The starting design is a nanobody modelled against an HMA domain-containing protein from Actinomycetota. It lies across a target helix, with CDR3 reaching a neighbouring strand.

Target sequence: MTTTQIFKASGLHCSSCSMLITMAVEELDGVKAVACNHATGETVVMFDHDAVSAAQIRAAILEAGYAAELVH

Starting nanobody: DVQLVESGGGLVQPGGSLRLSCAASGDISSFNAVGWYRQAPGKQRELVATIFSDGNIYYADSVKGRFTISRDNAKNTVYLQMNSLRPEDTAVYYCNAASQESIFSLTRYWGQGTLVTVSS

Structure prediction before any mutation:
């Protein structure tokens, strides 16, 4: 089933940072939409929680080079 | 309206090198990001390397130090130099160009892919 969760990413300084997060998270099977605001670090992800987990999304953000915490 | 064509894939021994090319029909310097993804059989597609318009470059940890991305704006071409190749690098490699107009609007263009096989 589709859910929406918000992650707080740290260390973003420019639009290329948020673009990288968006590109990395979108590659996970089950992710439907990603919006990352580089000014706040707020990363809103809509996903099928049966296909991908919040832990996998957080791991993708970490692999892109940014610390991330689930907010909700 | 943008076409991307990859070339340079093939069969190579472990430890070998290949250079992939991606020819673009449009001006590659106009995109926010140009780069390479790969997809191995039965695996999710993964981001390999990207050049951003601000000059930042990203490499996946699995390829860092072995792969080098570059571009030639005069030829509208992006390159991926792959050295010290390993069997786990076997995949179809896709060129990608991306433009982001807002945090809600990311447009991507994809090539057809070029197969790289690394086998002993």
């Amino acid at each position: 089933m589709t859910t929406t969760q918000i992650f707080k990413a740290s260390g973003l300084h420019c639009s290329s940072c948020s673009m990288l997060i968006t590109m990395a998270v979108e590659e996970l099977d089950g992710v439907k939409a990603v919006a990352c605001n580089h000014a706040t670090g707020e990363t809103v992800v809509m996903f099928d929680h049966d296909a991908v987990s919040a832990a996998q999304i957080r791991a993708a953000i970490l692999e892109a080079g940014y610390a991330a915490e689930l907010v909700h | 309206d943008v076409q991307l064509v990859e070339s340079g894939g093939g069969l190579v021994q472990p430890g070998g090198s290949l250079r992939l090319s991606c020819a673009a029909s449009g001006d590659i310097s106009s995109f926010n990001a140009v780069g390479w993804y790969r997809q191995a059989p039965g695996k999710q597609r993964e981001l390999v390397a990207t050049i951003f318009s601000d000059g930042n470059i990203y490499y996946a940890d699995s390829v860092k130090g072995r792969f080098t991305i570059s571009r030639d704006n005069a030829k509208n071409t992006v390159y991926l130099q792959m050295n010290s190749l390993r069997p786990e690098d076997t995949a179809v490699y896709y060129c990608n160009a991306a433009s982001q107009e807002s945090i809600f609007s990311l447009t991507r263009y994809w090539g057809q892919g070029t197969l790289v096989t690394v086998s002993s």

Numbering runs sequentially along each chain, not by an antibody scheme. The nanobody's A33, L47, T50 and F52 gather around the target's M19, L20 and M23. At one end of that helix, nanobody D54 and N56 hydrogen-bond to target S16. At the other, nanobody R45 forms a salt bridge with target E27, and R108 with both E26 and E27.

All structures and effects on binding described here are computed predictions, not laboratory measurements. Each step mutates the parent sequence, the best design so far, and is compared with it.

Step 1 is N56Y/Y58W in CDR2, where N56 bonds to target S16 and Y58 rests against target L20 and A64. The predicted effect is positive, and this becomes the parent sequence. W58 keeps those contacts, adds target E63 and hydrogen-bonds to the backbone of A64, while Y56 only grazes the surface. Larger rings may cover this patch better, but neither mutation can be credited alone.

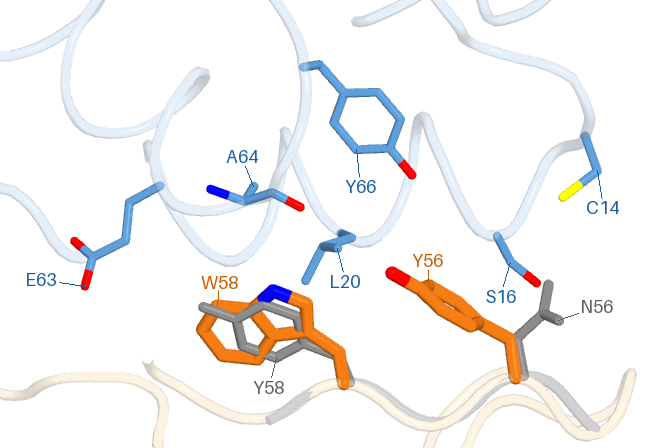
N56Y/Y58W near target S16, L20, E63 and A64, with old side chains gray, new ones orange and target residues blue. Throughout, dashed lines are the polar contacts of just the one model drawn; the description keeps to bonds found in a majority of the models.

Step 2 tries Y56G/F104M. Y56 brushes target S16, L20, A64 and Y66, and F104 in CDR3 lies against target A35. The variant is inferior by the score. G56 makes no lasting contact and M104 hardly reaches A35, so lost surface coverage is a plausible cause.

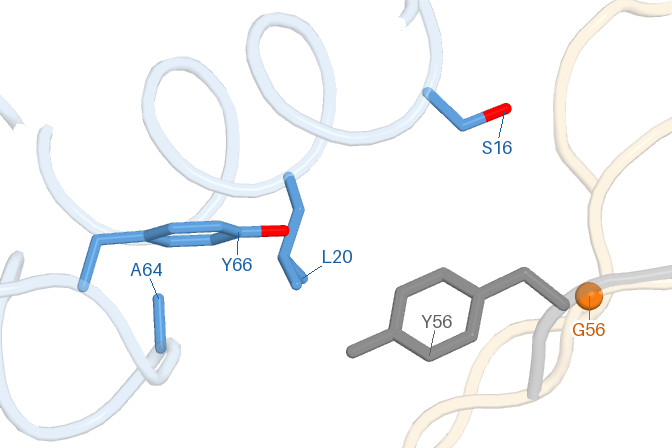
Y56G beside target S16, L20, A64 and Y66.

Step 3, S99Q/R108W, changes a CDR3 serine that skims target M19 and the arginine paired with target E26 and E27. The predicted effect is strongly negative. Q99 still only skims M19. W108 meets target M23 and hydrogen-bonds to E26, but the salt bridges are gone, and framework Q44 loses target D29. A neutral ring probably suits this acidic patch poorly.

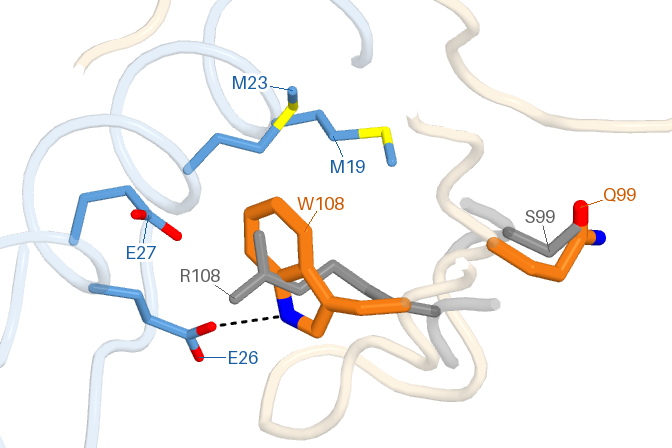
S99Q/R108W with target M19, M23, E26 and E27.

Step 4 combines A33L/L106S. A33 in CDR1 sits against target M19 and M23, and L106 also touches M19. By the score, the pair is far inferior. The model cannot place the nanobody reliably, so there are no contacts to interpret. Crowding by L33 and loss of the L106 contact are both candidates.

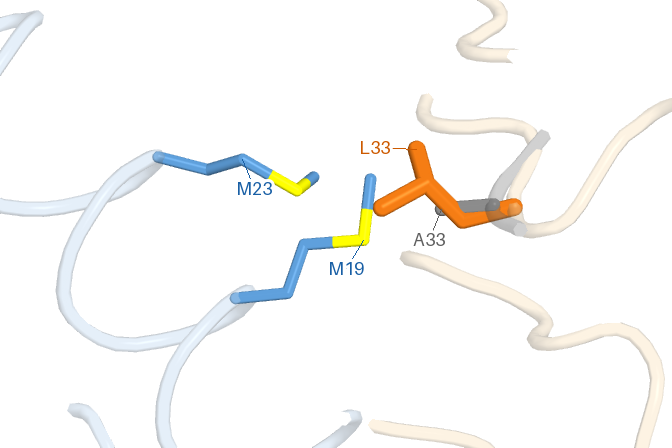
A33L laid onto the parent's pose, beside target M19 and M23.

In step 5, N32Y/D54M replaces an asparagine touching target M19 and the aspartate bonded to target S16. The predicted effect is sharply negative, with no dependable pose. Methionine cannot match the aspartate's hydrogen bonding, and tyrosine may be too bulky, but the two effects cannot be separated.

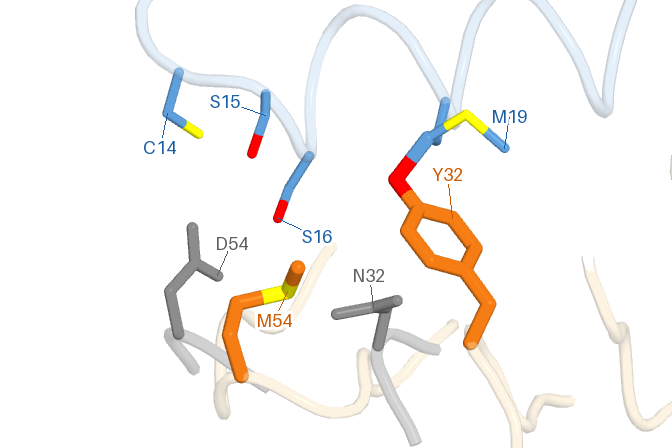
N32Y/D54M near target C14, S15, S16 and M19.

Step 6 changes only that S16-bonded aspartate, with D54R. The result is much inferior by the score. R54 loses the bond and merely brushes target C14, while nanobody I103 loses target C36. An acidic group probably suits the start of this helix, where backbone NH groups tend to be exposed, better than a positive one.

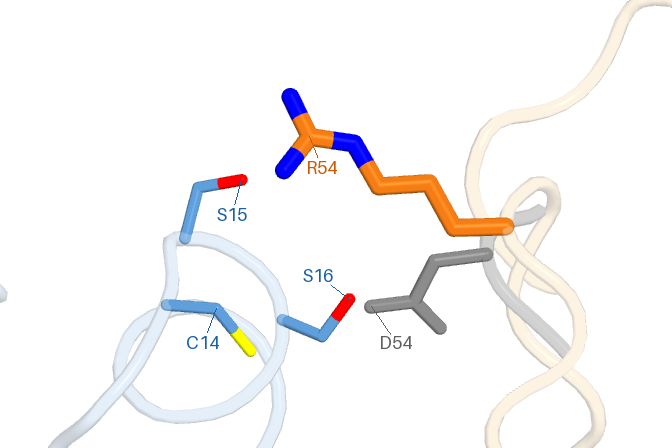
D54R beside target C14, S15 and S16.

Step 7 is A98V/F104L, at an alanine just reaching target M19 and the phenylalanine on target A35. Here the predicted effect is negative. L104 keeps A35, and V98 presses on target M19 and M23, but nanobody A33 loses both methionines. The valine may be displacing an existing contact.

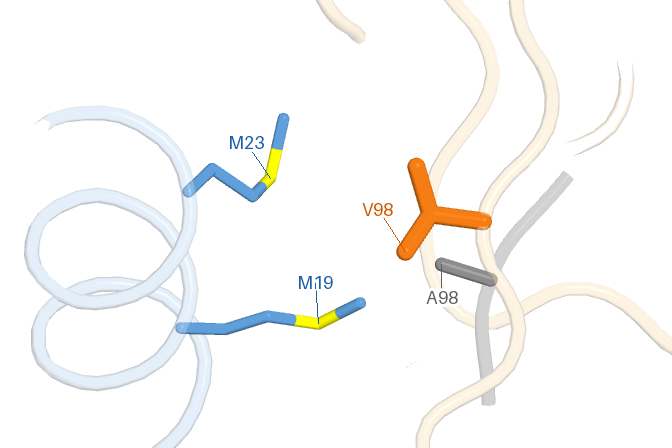
A98V with target M19 and M23.

Step 8 takes F104L alone, again changing the ring on target A35. The predicted effect is neutral, and the parent sequence stays. L104 touches A35 only lightly, so the ring seems dispensable. This points to A98V as the liability in step 7.

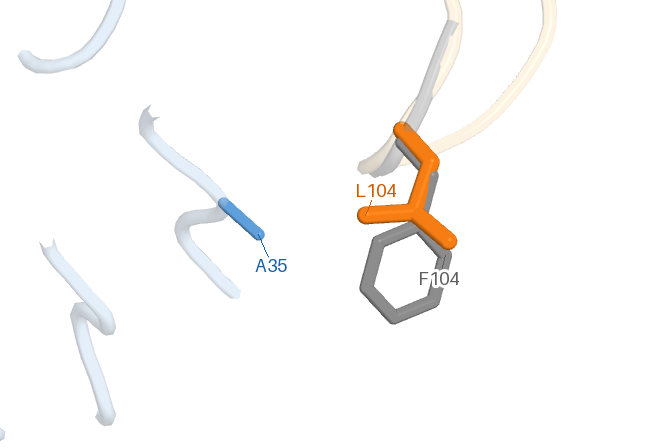
F104L beside target A35.

Step 9, A33P/R108T, alters the alanine on target M19 and M23 and the arginine bridging target E26 and E27. It proves far inferior by the score, and no trustworthy pose emerges. Proline could distort CDR1, and threonine removes a complementary charge; either might be enough.

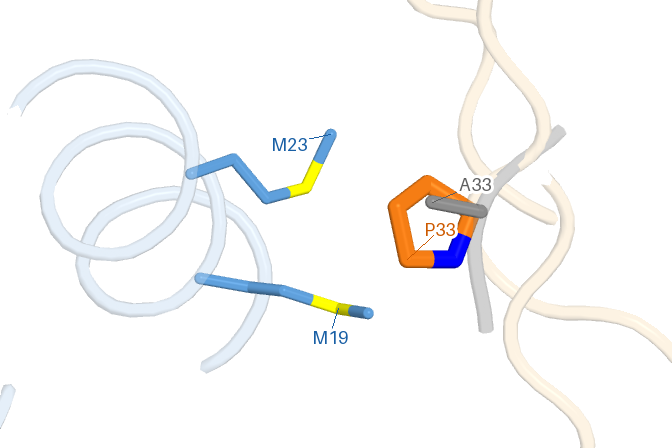
A33P laid onto the parent's pose, near target M19 and M23.

Step 10 makes D54I/Y56N, replacing the aspartate bonded to target S16 and the lightly touching tyrosine beside it. The predicted effect is heavily negative. N56 regains its original bond to S16, while I54 only grazes target C14 and S16. Apparently a bond from position 56 cannot make up for losing the acid and the ring together.

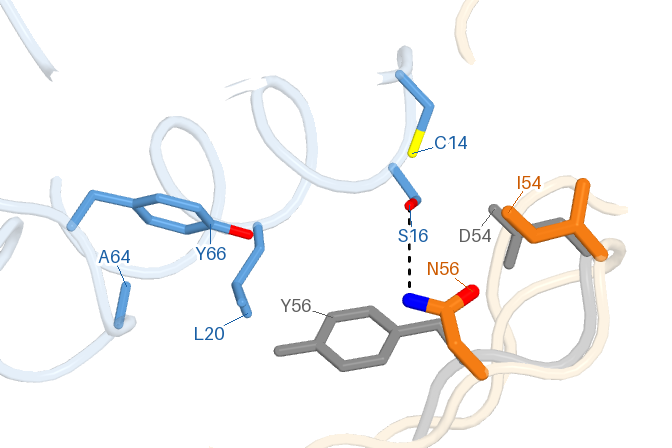
D54I/Y56N near target C14, S16, L20, A64 and Y66.

Step 11 tests L106S alone, shortening the leucine that touches target M19. This variant is superior by the score and becomes the parent sequence. S106 has no persistent target contact, nanobody T50 loses target M23, and R108 loses target E27 while keeping E26. The contacts do not explain the gain, but the result makes A33L the likely problem in step 4.

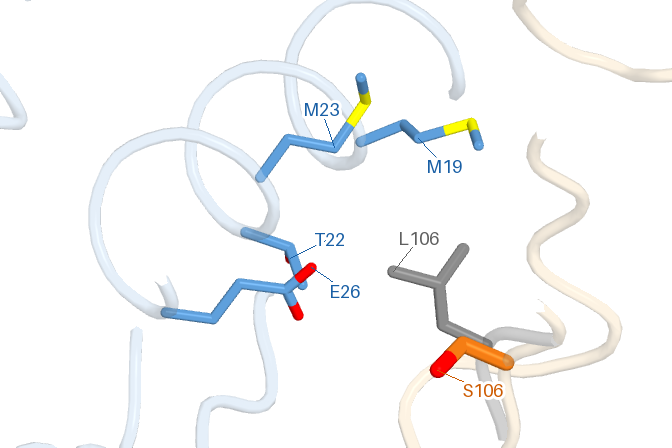
L106S with target M19, T22, M23 and E26.

Step 12 is A33Y/F52M. Both original residues touch target M19 and M23, and F52 also covers target S16 and L20. A large negative effect is predicted, and the placement becomes uncertain. Tyrosine may overfill the space at 33, while methionine gives up a broad, flat surface at 52.

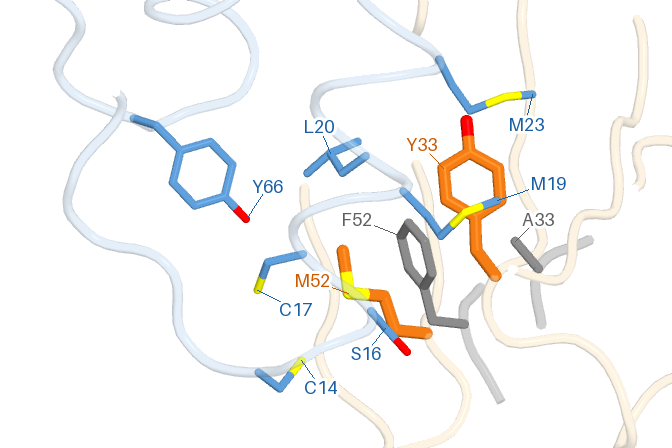
A33Y/F52M among target S16, M19, L20 and M23.

Step 13 pairs S99G/F104L, at the serine skimming target M19 and the ring on target A35. The score rates it far inferior. The nanobody adopts a different pose, with G99 faintly touching target K32 and L104 making no stable contact. Since F104L was neutral on an earlier parent, glycine loosening CDR3 is the likelier explanation.

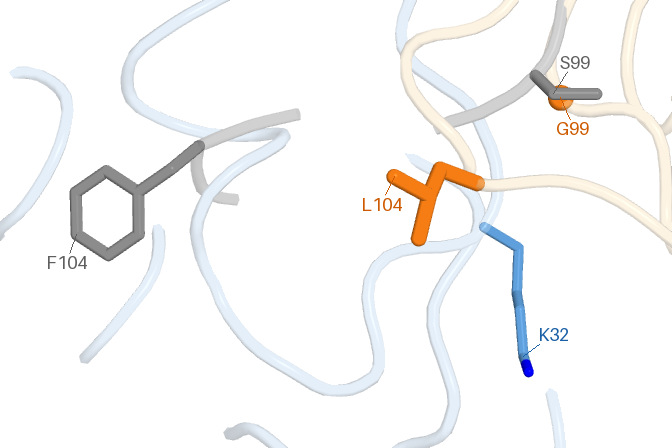
S99G/F104L near target K32, with the old binder laid onto the new pose.

Step 14, D54E, lengthens the acid bonded to target S16. The score is essentially unchanged, so D54 is retained. E54 makes the same hydrogen bond, suggesting that the carboxylate matters more than its exact reach.

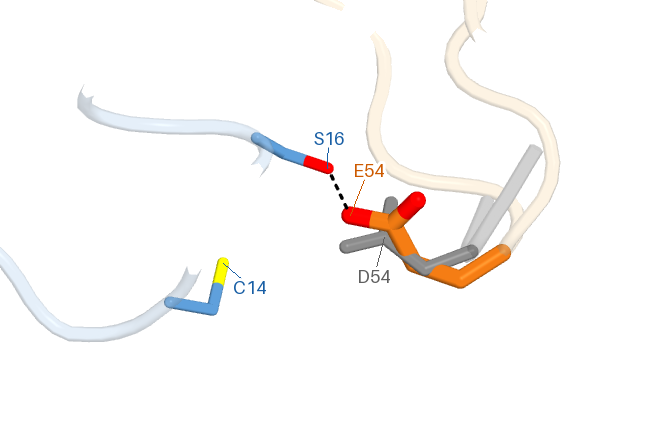
D54E beside target C14 and S16.

Step 15 is the reversion W58Y. The tryptophan covers target L20, E63 and A64 and bonds to the A64 backbone. The predicted effect is negligible, and W58 stays. Y58 contacts L20 and A64 and bonds to the E63 backbone instead. Either ring seems adequate, so the gain in step 1 may owe something to position 56.

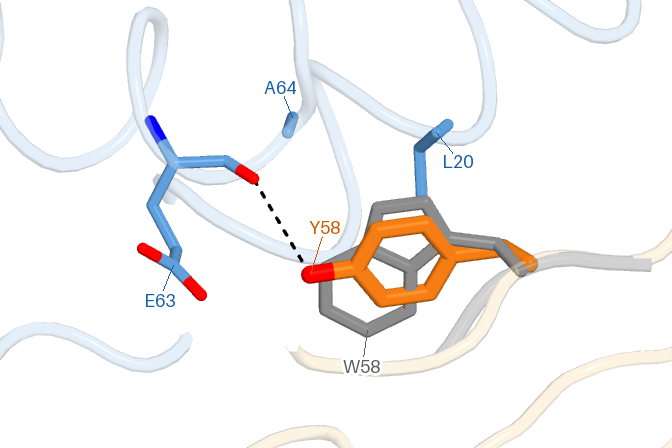
W58Y with target L20, E63 and A64.

Step 16 introduces Y56M/S105T. In this parent Y56 rests on target L20, while S105 has no regular target contact. The predicted effect is positive, and both mutations enter the parent sequence. M56 lies against target S16 as well as L20, and T105 stays off the target. Flexible methionine may fit the helix more closely, though threonine could help by shaping CDR3.

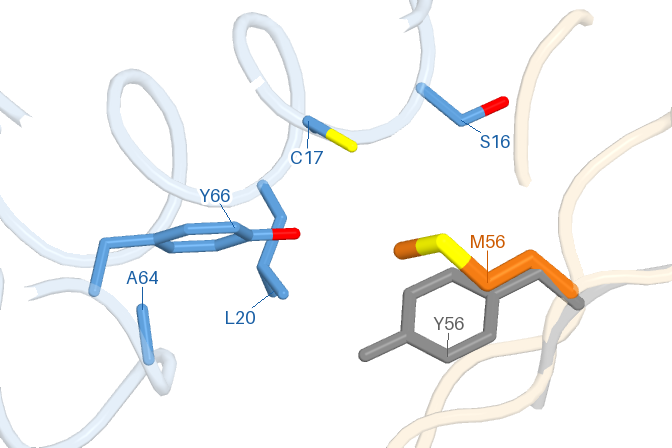
Y56M near target S16, C17, L20, A64 and Y66.

Step 17, F104K/R108H, changes the ring on target A35 and the arginine paired with target E26. The variant is markedly inferior by the score. K104 only brushes target T22 and V34. H108 touches target M23 and hydrogen-bonds to E26, and nanobody Q44 again loses target D29. As in step 3, a hydrogen bond may be a poor substitute for the salt bridge, though losing the A35 contact could also matter.

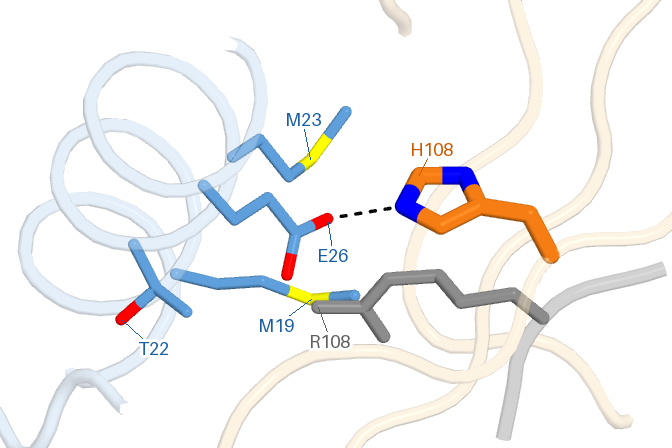
R108H with target M19, T22, M23 and E26.

Step 18 tries W58Q/I103F, at the ring over target L20, E63 and A64 and the isoleucine against target C36. The predicted effect is very negative, and the model settles on no reliable arrangement. Losing the aromatic surface at 58 or crowding the strand at 103 could be responsible.

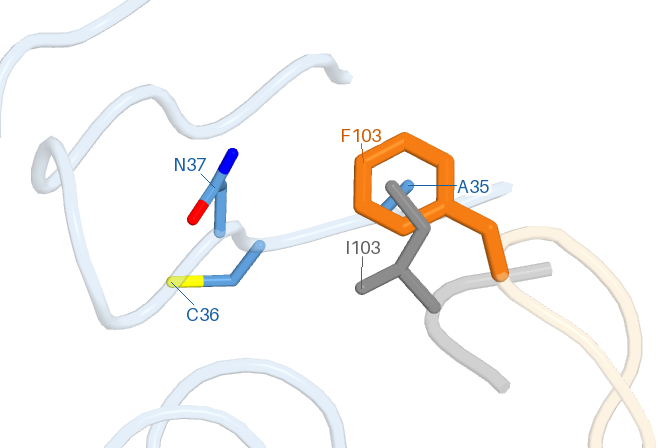
I103F beside target A35, C36 and N37.

Step 19 combines D54E/S99P, at the acid bonded to target S16 and the serine just reaching target M19. By the score it is far inferior, with no credible pose. D54E was tolerated on an earlier parent, so proline probably disrupts the CDR3 backbone.

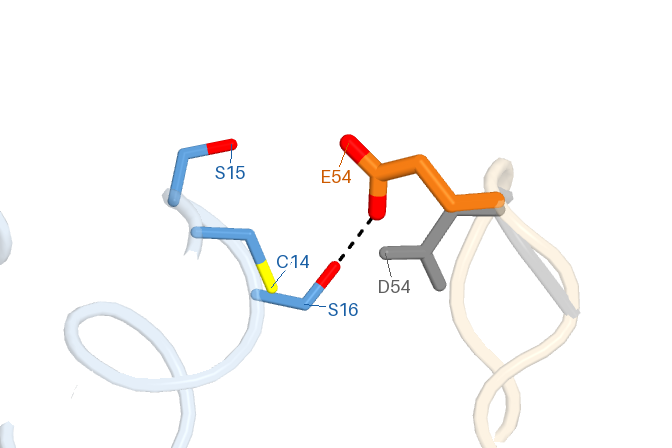
D54E near target C14, S15 and S16.

The best design overall comes from step 16 and carries N56M/Y58W/S105T/L106S relative to the start. It is far superior to the starting design by the score, and its interface is predicted with confidence.

Final nanobody: DVQLVESGGGLVQPGGSLRLSCAASGDISSFNAVGWYRQAPGKQRELVATIFSDGMIWYADSVKGRFTISRDNAKNTVYLQMNSLRPEDTAVYYCNAASQESIFTSTRYWGQGTLVTVSS

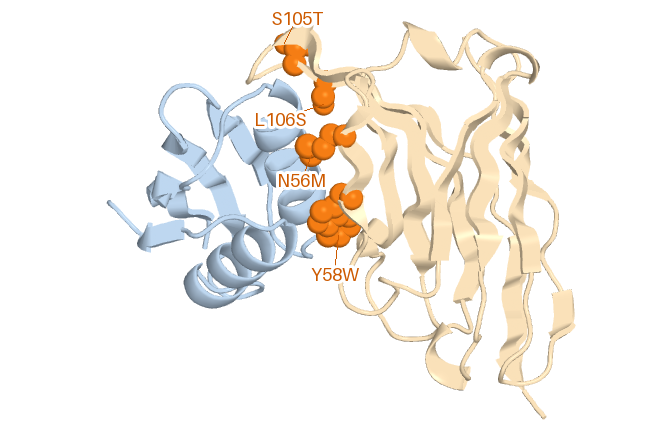
The whole final complex, with the target pale blue, the binder pale orange and side chains that differ from the start shown as orange spheres.

The predictions favor a binder that fits closely over the target's M19, L20 and M23, with polar anchors on either side. On the nanobody, that means small residues at 33 and 98 beside F52, an acid at 54 for target S16, methionine at 56, and tryptophan or tyrosine at 58 over target L20 and A64. R45 and R108 complement target E27 and E26, although R108 was only ever replaced alongside another mutation. I103 and a hydrophobic residue at 104 cover the target's strand, while serine is preferred to leucine at 106.

The predictions weigh against bulk at 33 or 98, losing the acid at 54 or the charge at 108, and replacing S99, which may support the loop despite making little contact. Extra contacts alone are a poor guide here: a side chain can touch more of the target and still belong to an inferior design.